Student: The target is a CRISPR-associated protein Cas6 C-terminal domain-containing protein from Candidatus Marsarchaeota group 2.

Target sequence: MLVLCDCVWMIELRVQLRLTAGRPPSGFTGLTTRAAFLGWVGDVKPALSTLLHGGYDATKRKRSFYSIKPVWAEPSGGHSFSVIFLEDSLAQDTLGALMQSPNRSLRIGEAVMEVTSLSIREVDMAAVGKRLGGLNSLDMRFRTPTYFSVKNSSFKVIQPNLTLLLTNIANTLHIARIESIPREKIKALRAKLGITGLDIRSVMTRDGSRVYPGFTGWVRLTAKGLDSEQASLLARLAEWAELLNVGGGRTAGFGVVEVSPPAKHAEPNQHA

Starting nanobody, numbered sequentially: EVQLVESGGGLVQAGGSLRLSCVASGITIADEDMAWYRQPPGNERDWVATIWGFLPIYADSVKGRFTVSRDNAKNTLYLQMNSLEPEDTATYYCWDLKLNIWGQGTLVTVSS

Predicted complex (target, then binder):
């Protein structure tokens, strides 16, 4: 009898780029990164590109089954973006389309960029939560514009609202079939959390006539009186937030966060 | 110097099988993302399969018939080709994705 592995895994695709024409990408590139990515898939598989654009599941609810880390300058030179897939078959279909495509030239805003490398890594889901485990304080830095949508409101929440943050992460994990966390456990954890430091600024992102208000900056989250299960949950939610982005627009690179143990936040050069 | 050398090509009847080998030197194949491409006579080079660390993926035309694998002890990438069709006739190349290094190719001819 052939034994098949039923392993569910999450895959990060990393695309390395080199500028070949136009101006280098600058500022927040999430919307243009997504457009380039979907166009690239669509060159070979238009139906797949449409699916990635719509984000609907089999119940016709809108769902996001991937997150984008938008085009970013590398310290070593060049640029890259990443796509985190929350569903294995979507990842495999997308990777196949990209490998089949003869096109290696992407437009990111005014930049024309050559794809110089594709690589993947498997996200070790069993390791999520181990880096930040045991901490009762952590720093979360919002690297790209972040916002939360609320039912029955046309206004976005552009502050680091902890209830919306935790429930957004928990809902993403549920939809992706990674973990189902009861709402009462989220509420109980939230009741023991506070923001004990922050530096947040509002930002505005334009896409033609559409405007997306959001925020960037950092917050320090501090917990008091966590039991061991709650400490594990906080660590997992924080590390999942880093992997999957938070808030709205994950497929367009909004809500990219970095999470770390508490440390002195680096300041800009004071004499620049 | 990094080299990739393909072998195992030849003439085979439709419905038959072949296993291609790509022996690497100058790199450790276990650490590399590797692909197979093929060039049918008079046509452009087509993607066949990629193995990214733990994950193999395949072109639609070969899914279920071809399997990419590697033997790290022999520093060798394999392409097991089953249920061969005349349309599989091509020169097959292995390719290191990151280093952008190609082998010399091995010819596969599938007769009807």
């Amino acid at each position: 009898m052939l034994v098949l592995c039923d392993c569910v895994w999450m895959i990060e695709l990393r695309v390395q780029l080199r500028l070949t024409a136009g101006r280098p990408p600058s500022g927040f590139t999430g919307l243009t990164t997504r457009a380039a990515f979907l166009g690239w898939v669509g060159d070979v598989k238009p139906a797949l590109s449409t699916l990635l654009h719509g984000g609907y599941d089999a119940t016709k609810r809108k769902r996001s089954f991937y997150s984008i880390k938008p085009v970013w300058a590398e310290p070593s030179g060049g640029h890259s973006f990443s796509v985190i897939f929350l569903e294995d078959s979507l990842a495999q279909d997308t990777l196949g389309a990209l490998m089949q495509s003869p096109n290696r030239s992407l437009r990111i805003g005014e930049a024309v960029m050559e794809v110089t490398s594709l690589s993947i890594r498997e996200v070790d889901m069993a390791a999520v939560g181990k880096r930040l485990g045991g901490l009762n304080s952590l720093d979360m830095r919002f690297r790209t514009p972040t916002y939360f949508s609320v039912k029955n409101s046309s206004f976005k929440v552009i502050q680091p609202n902890l209830t919306l943050l935790l429930t957004n992460i928990a809902n993403t994990l549920h939809i992706a079939r990674i973990e189902s966390i009861p709402r009462e456990k989220i509420k109980a954890l939230r009741a023991k959390l506070g923001i004990t430091g922050l530096d947040i600024r509002s930002v505005m992102t334009r896409d033609g006539s559409r405007v997306y208000p959001g925020f960037t900056g950092w917050v320090r989250l501090t917990a008091k009186g966590l039991d061991s299960e709650q400490a594990s949950l906080l660590a997992r939610l924080a590390e999942w937030a880093e992997l999957l982005n938070v808030g709205g627009g994950r497929t367009a690179g909004f809500g990219v966060v970095e999470v770390s143990p508490p440390a002195k936040h680096a300041e800009p050069n004071q004499h620049a | 110097e990094v080299q990739l050398v393909e072998s195992g090509g030849g003439l085979v009847q439709a419905g038959g099988s072949l296993r291609l080998s790509c022996v690497a030197s100058g790199i450790t194949i276990a650490d590399e993302d590797m692909a197979w491409y093929r060039q049918p006579p008079g046509n452009e080079r087509d993607w066949v399969a990629t193995i990214w660390g733990f994950l193999p993926i395949y072109a639609d035309s070969v899914k279920g018939r071809f399997t990419v694998s590697r033997d790290n002890a022999k520093n060798t990438l394999y392409l097991q080709m089953n249920s061969l069709e005349p349309e599989d006739t091509a020169t097959y190349y292995c390719w290191d994705l990151k280093l952008n290094i190609w082998g010399q190719g091995t010819l596969v001819t599938v007769s009807s």

Tutor: All the structures and binding effects here are computed predictions, not measurements.

Student: Would swapping the starting design for the Leu97Asp variant improve our predicted hit against the target?

Tutor: No, it is a large setback. The binder's Leu97, in CDR3, only grazes the target's Met99 and Leu118, yet with aspartate there the complex has no reliable pose. A charge beside those greasy side chains is probably costly, since it must shed water with nothing to pair with.

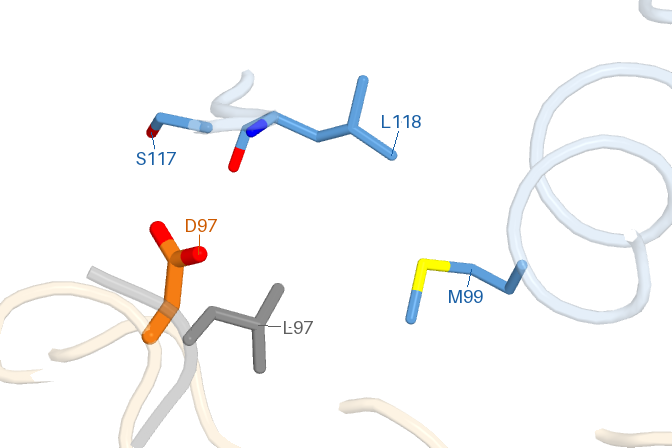
Leu97Asp, laid onto the earlier pose near target Met99, Ser117 and Leu118, with the old side chain gray, the new one orange and target residues blue. Each close-up shows one of several predicted models, with close polar atoms joined by dashes; the text goes by what most predictions agree on, which may be fewer bonds.

Student: Good or bad for binding: Phe54Leu?

Tutor: Very bad, by the prediction. The binder's Phe54, in CDR2, rests against the target's Trp9, Ile11 and Glu122, and with leucine no trustworthy pose emerges. Leucine is also hydrophobic, so the site seems to need the reach or flat face of a ring.

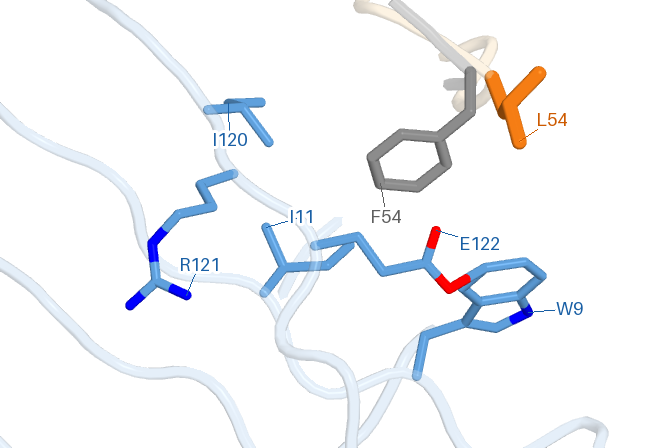
Phe54Leu, with target Trp9, Ile11, Ile120 and Glu122.

Student: Does Trp52Phe improve this binder's affinity for the target?

Tutor: Yes, predicted affinity improves. At this CDR2 position, phenylalanine touches the same target residues as tryptophan: Leu95, Met99 and Ile120. The binder's Leu97 also settles against target Met99. The smaller ring may fit this hydrophobic patch more comfortably. This variant becomes the running best.

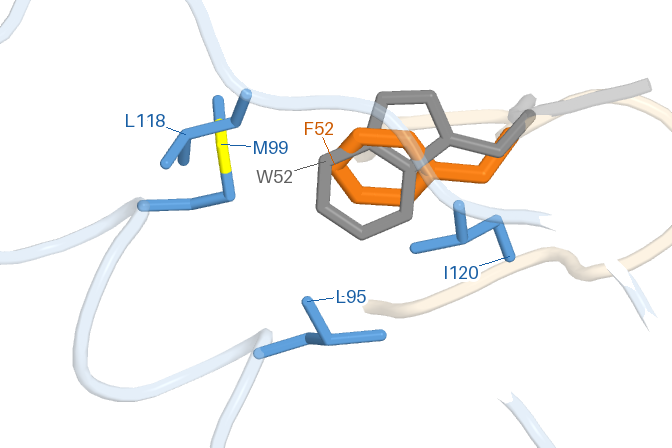
Trp52Phe, with target Leu95, Met99, Leu118 and Ile120.

Student: Would the Leu55Ala variant improve on the running best?

Tutor: No, it is a large predicted setback. The binder's Leu55, in CDR2, lies against target Gln92 and Ile120, while alanine holds no lasting contact. The pose shifts: binder Asp33 and Tyr37 gain hydrogen bonds to the target's backbone, but Phe52 leaves target Met99, and binder Asp60 loses its salt bridge to target Lys45. Position 55 appears to need bulk.

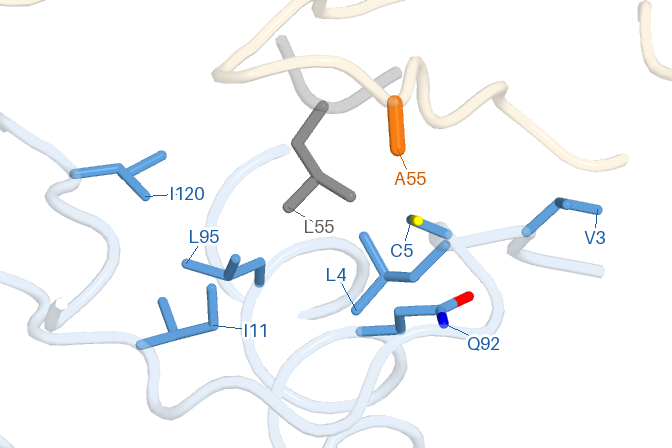
Leu55Ala, with target Ile11, Gln92, Leu95 and Ile120.

Student: Is Phe54Tyr + Ala59Gly good or bad for binding?

Tutor: Bad, as modelled. The binder's Tyr54 hydrogen-bonds to target Glu122 and touches Trp9, but gives up the contact Phe54 makes with Ile11. Binder position 59, also in CDR2, has no regular partner either way. The hydroxyl may draw the ring off a hydrophobic surface, or glycine may loosen the backbone; the two edits cannot be separated.

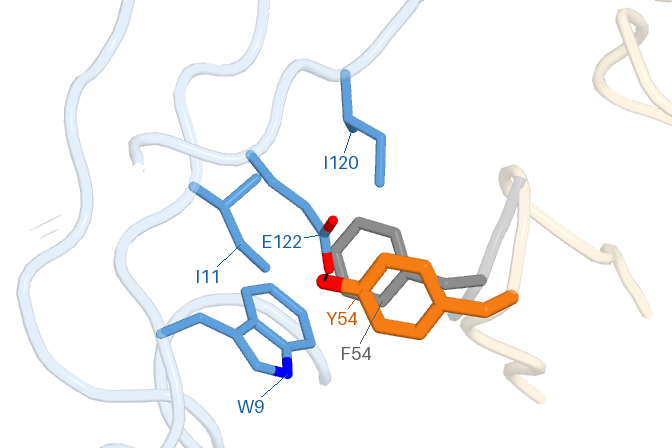
Phe54Tyr, with target Trp9, Ile11, Ile120 and Glu122.

Student: Can you tell me whether Leu55Phe + Pro56Lys improves affinity?

Tutor: Yes, computed affinity improves. Where the binder's Leu55 meets target Gln92 and Ile120, Phe55 spans Trp9, Ile11, Gln92 and Leu95. Its neighbour Pro56 brushes target Gln92, whereas Lys56 has no stable contact. Binder Tyr37 gains a hydrogen bond to the backbone of target Met99, and Lys98 a backbone hydrogen bond to target Ser117, although the Asp60 salt bridge and Phe52's contact with Met99 go.

The broader ring is a tempting explanation, but removing proline could also help by freeing the loop. Both edits enter the running best.

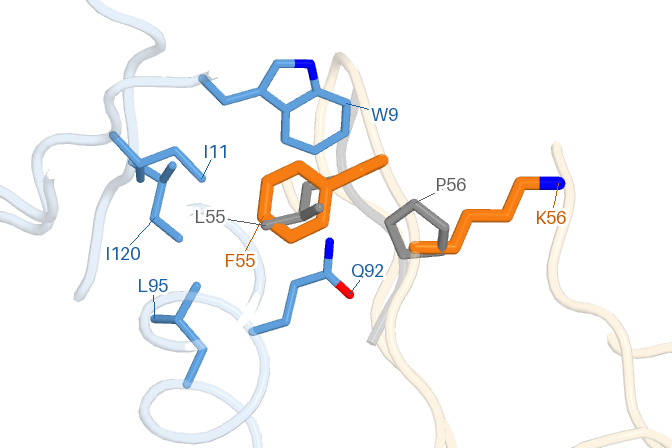
Leu55Phe + Pro56Lys, with target Trp9, Ile11, Gln92 and Leu95.

Student: Would swapping the running best for the Lys98Gln variant improve our hit?

Tutor: No, the prediction is a setback. The binder's Lys98, in CDR3, uses its backbone to hydrogen-bond to Ser117 on a target strand. Gln98 leans on target Ser119 instead, and that bond is gone. The side chain may influence how the loop's backbone sits against the strand.

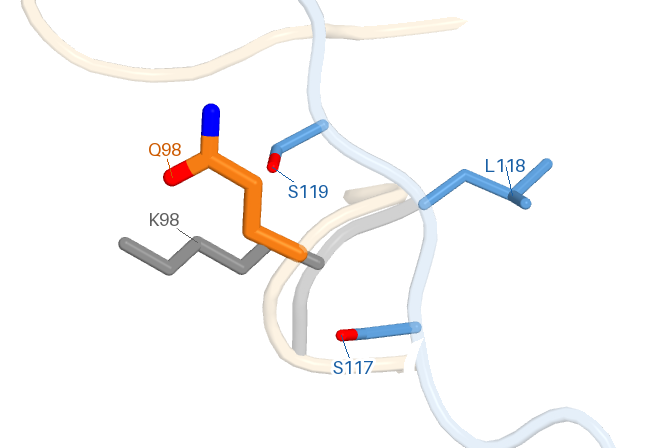
Lys98Gln, with target Ser117, Leu118 and Ser119.

Student: Good or bad for binding: Leu97Ile?

Tutor: Bad, in the model. The binder's Leu97 sits against target Met99, but isoleucine only skims Met99 and Leu118. Binder Phe52 also loses target Leu95, Phe55 loses Ile11, and Lys98 loses its bond to Ser117. Isoleucine is the same size as leucine but branches closer to the backbone, so shape seems to matter here.

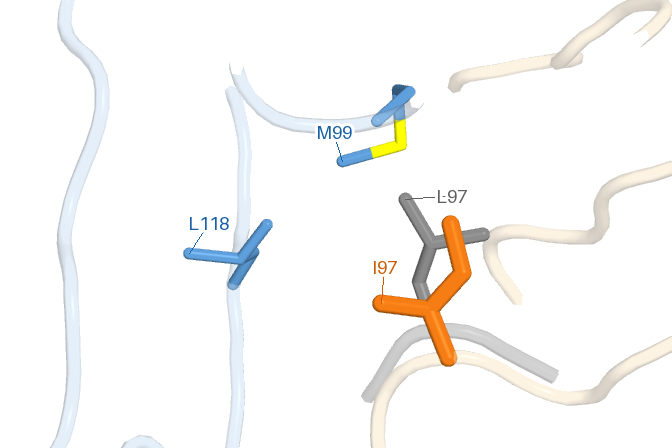
Leu97Ile, with target Met99 and Leu118.

Student: Does Phe55Tyr raise the affinity?

Tutor: No, predicted affinity drops. The binder's Tyr55 keeps target Trp9 and reaches Glu122, but lets go of Ile11, Gln92 and Leu95, while binder Phe54 loses Glu122. New contacts elsewhere with target Ile11 and Ile120 do not make up for it. The hydroxyl probably favors a more polar setting and turns the ring away from the target's helical surface.

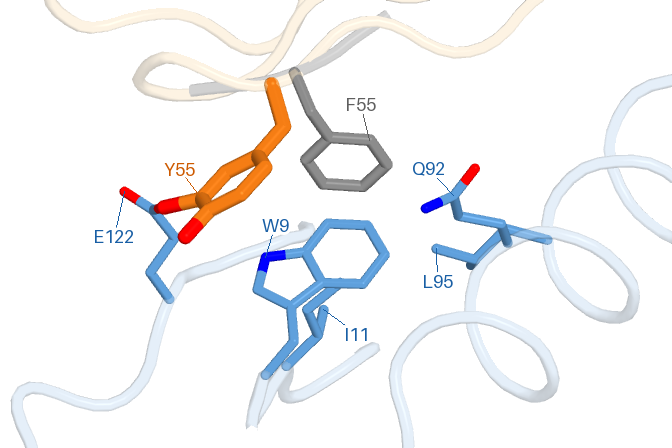
Phe55Tyr, with target Trp9, Ile11, Gln92, Leu95 and Glu122.

Student: Would the Phe52Trp variant, which restores the starting residue, improve on the running best?

Tutor: No, it is a large computed setback. The binder's Phe52 now touches target Leu95 and Ile120. Tryptophan keeps both and adds Met99, but binder Lys98 loses its backbone bond to target Ser117. Perhaps the larger ring holds the partners slightly apart. Phenylalanine is favored in both backgrounds, so touching more of the target is no guarantee of a better fit.

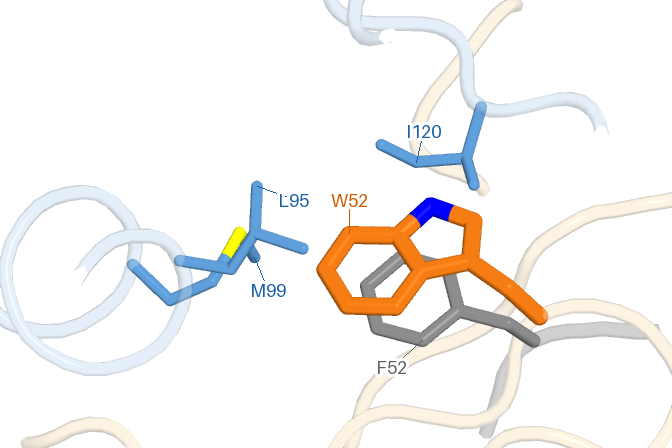
Phe52Trp, with target Leu95, Met99 and Ile120.

Student: Is Phe54Asp + Ile57Leu good or bad for binding?

Tutor: It is predicted to be bad. In the running best, the binder's Phe54 covers target Trp9, Ile11, Ile120, Arg121 and Glu122, and aspartate holds on to none of them. In the same loop, Leu57 keeps Ile57's partners, target Gln92 and Leu95. Binder Phe55 trades Gln92 for Glu122. Losing the ring and placing an acid near Glu122 is the likelier cause, though neither edit is isolated.

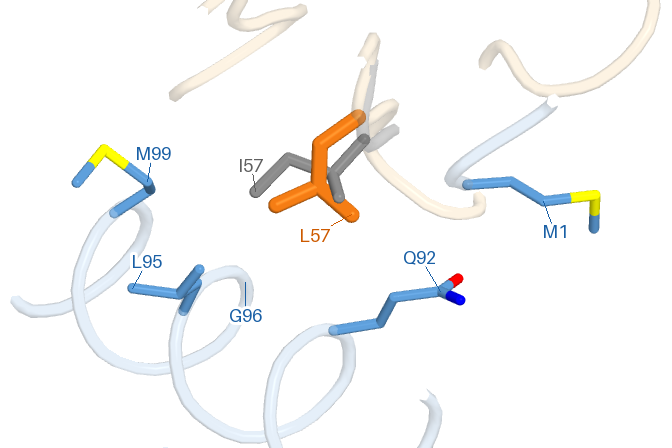
Ile57Leu, with target Gln92, Leu95, Gly96 and Met99.

Student: Can you tell me whether Phe54Leu + Ile57Met improves affinity?

Tutor: No, modelled affinity drops. The binder's Leu54 keeps none of the ring's contacts, and Met57 retains target Leu95 but loses Gln92. The pose moves, with binder Phe52 leaving Leu95 and Leu97 reaching target Ile120. Phe54Leu alone is harmful in the starting design, which points to it again here, although methionine may contribute.

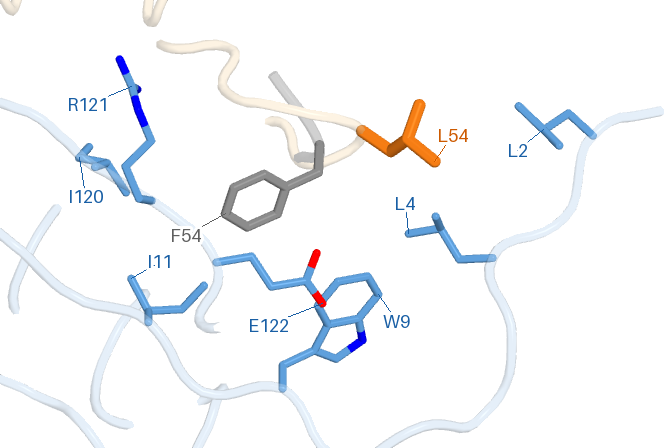
Phe54Leu, with target Trp9, Ile11, Ile120, Arg121 and Glu122.

Student: Would swapping the running best for the Leu97Trp variant improve our hit?

Tutor: No, a large setback is predicted. The binder's Leu97 rests on target Met99, while tryptophan extends to Arg104, Val115, Ser117 and Leu118 as well, and makes a backbone hydrogen bond to Arg104. But the pose shifts, the binder's framework Trp47 comes off Met99, and Lys98 loses its bond to Ser117. The big ring seems to make room for itself at the expense of the surrounding interface.

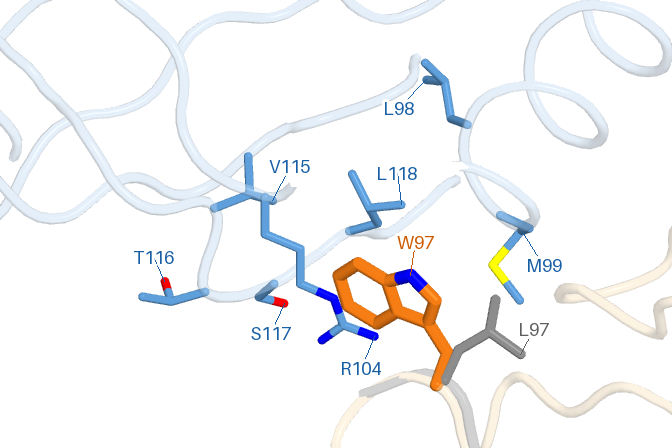
Leu97Trp, with the old binder laid onto the new pose, near target Met99, Arg104, Val115, Ser117 and Leu118.

Student: Good or bad for binding: Thr50Leu?

Tutor: Very good, by the prediction. The binder's Thr50, in CDR2, hardly reaches target Met99, whereas leucine nestles against it. Binder Asp33 also gains contact with target Ile120, Phe52 with Ile11, and Phe55 with Asp88. Replacing a short, polar side chain with a longer, nonpolar one probably fills a gap beside the methionine. This variant is the new running best.

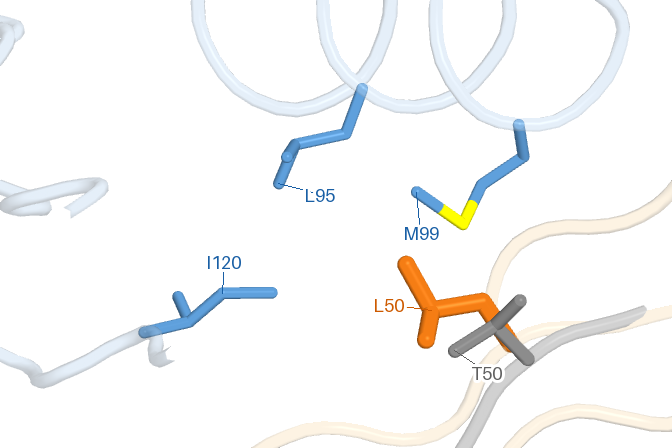
Thr50Leu, with target Leu95, Met99 and Ile120.

Student: Does Lys98His + Asn100His improve affinity?

Tutor: No, predicted affinity drops sharply. In the running best, the binder's Lys98 makes backbone hydrogen bonds to target Ser117 and Leu118 and lies along Ser119. His98 merely brushes Leu118 and Ser119. Further along CDR3, His100 keeps Asn100's hydrogen bond to the backbone of target Thr116, but its packing moves from Thr116 to Ser117.

Binder Asp33, Tyr37 and Leu97 also lose their hydrogen bonds to the target's backbone, and regaining the Asp60 salt bridge does not compensate. CDR3 appears to come partly off the strand, though neither histidine can be blamed alone.

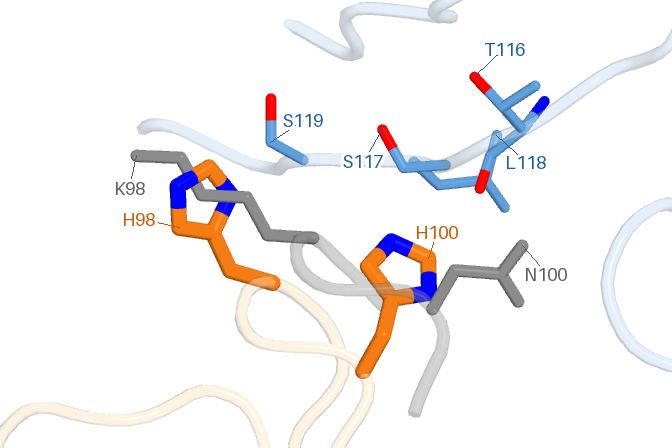
Lys98His + Asn100His, with target Thr116, Ser117, Leu118 and Ser119.

Student: Would the Leu50Ala variant improve on the running best?

Tutor: No, it is a large setback in the model. The binder's Ala50 scarcely touches target Met99, which Leu50 presses against. Binder Trp95 picks up Met99 and the CDR2 rings rearrange, with Phe52 losing target Ile11 and Phe55 losing Asp88 and Glu122. Alanine and threonine both fall short, suggesting that being nonpolar is not enough without leucine's reach.

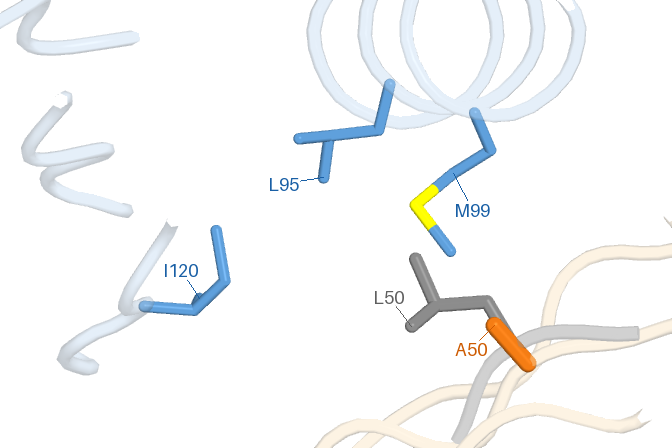
Leu50Ala, with target Leu95, Met99 and Ile120.

Student: Is Lys98Arg good or bad for binding?

Tutor: Neither good nor bad, as computed. The binder's Arg98 preserves the backbone hydrogen bonds to target Ser117 and Leu118, and gives up only the side contact with Ser119. Glutamine touches Ser119 yet fares worse, so the backbone bonds seem to matter more. The running best keeps lysine.

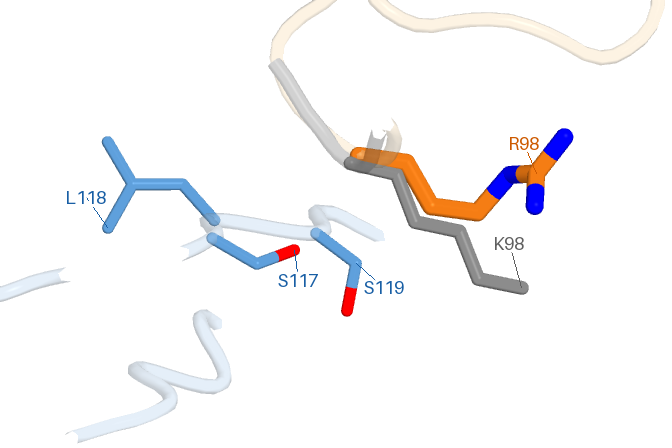
Lys98Arg, with target Ser117, Leu118 and Ser119.

Student: Which design is best overall?

Tutor: The one carrying Thr50Leu + Trp52Phe + Leu55Phe + Pro56Lys. It is predicted to bind far better than the start, and its interface is modelled with confidence.

Final sequence: EVQLVESGGGLVQAGGSLRLSCVASGITIADEDMAWYRQPPGNERDWVALIFGFFKIYADSVKGRFTVSRDNAKNTLYLQMNSLEPEDTATYYCWDLKLNIWGQGTLVTVSS

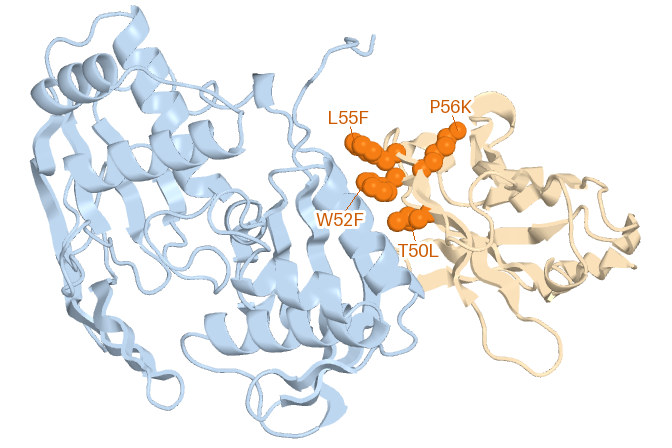
The whole final complex, with the target pale blue, the binder pale orange and side chains that differ from the start as orange spheres.

Student: So what does this target want from a binder?

Tutor: The predictions favor closely fitted hydrophobic side chains over the target's helical Leu95 and Met99 and the nearby Trp9, Ile11 and Ile120. Met99 is surrounded by the binder's Trp47, Leu50 and Leu97, with leucine the preferred residue at both 50 and 97. Phenylalanine is favored at binder positions 52, 54 and 55, which together cover the rest of that surface, helped by Ile57 on target Gln92 and Leu95.

They also favor hydrogen bonds along the target's backbone. The binder's Leu97, Lys98 and Asn100 run beside the strand from Thr116 to Ser119, while Asp33 bonds to Ile120 and Tyr37 to Met99. A long, positively charged side chain, lysine or arginine, suits binder position 98. The salt bridge to target Lys45 appears dispensable.

They argue against alanine at binder positions 50 and 55, losing the ring at 54, tyrosine at 55, tryptophan at 52 or 97, and aspartate or isoleucine at 97. Above all, they discourage edits that gain local contacts while pulling CDR3 off the target's strand.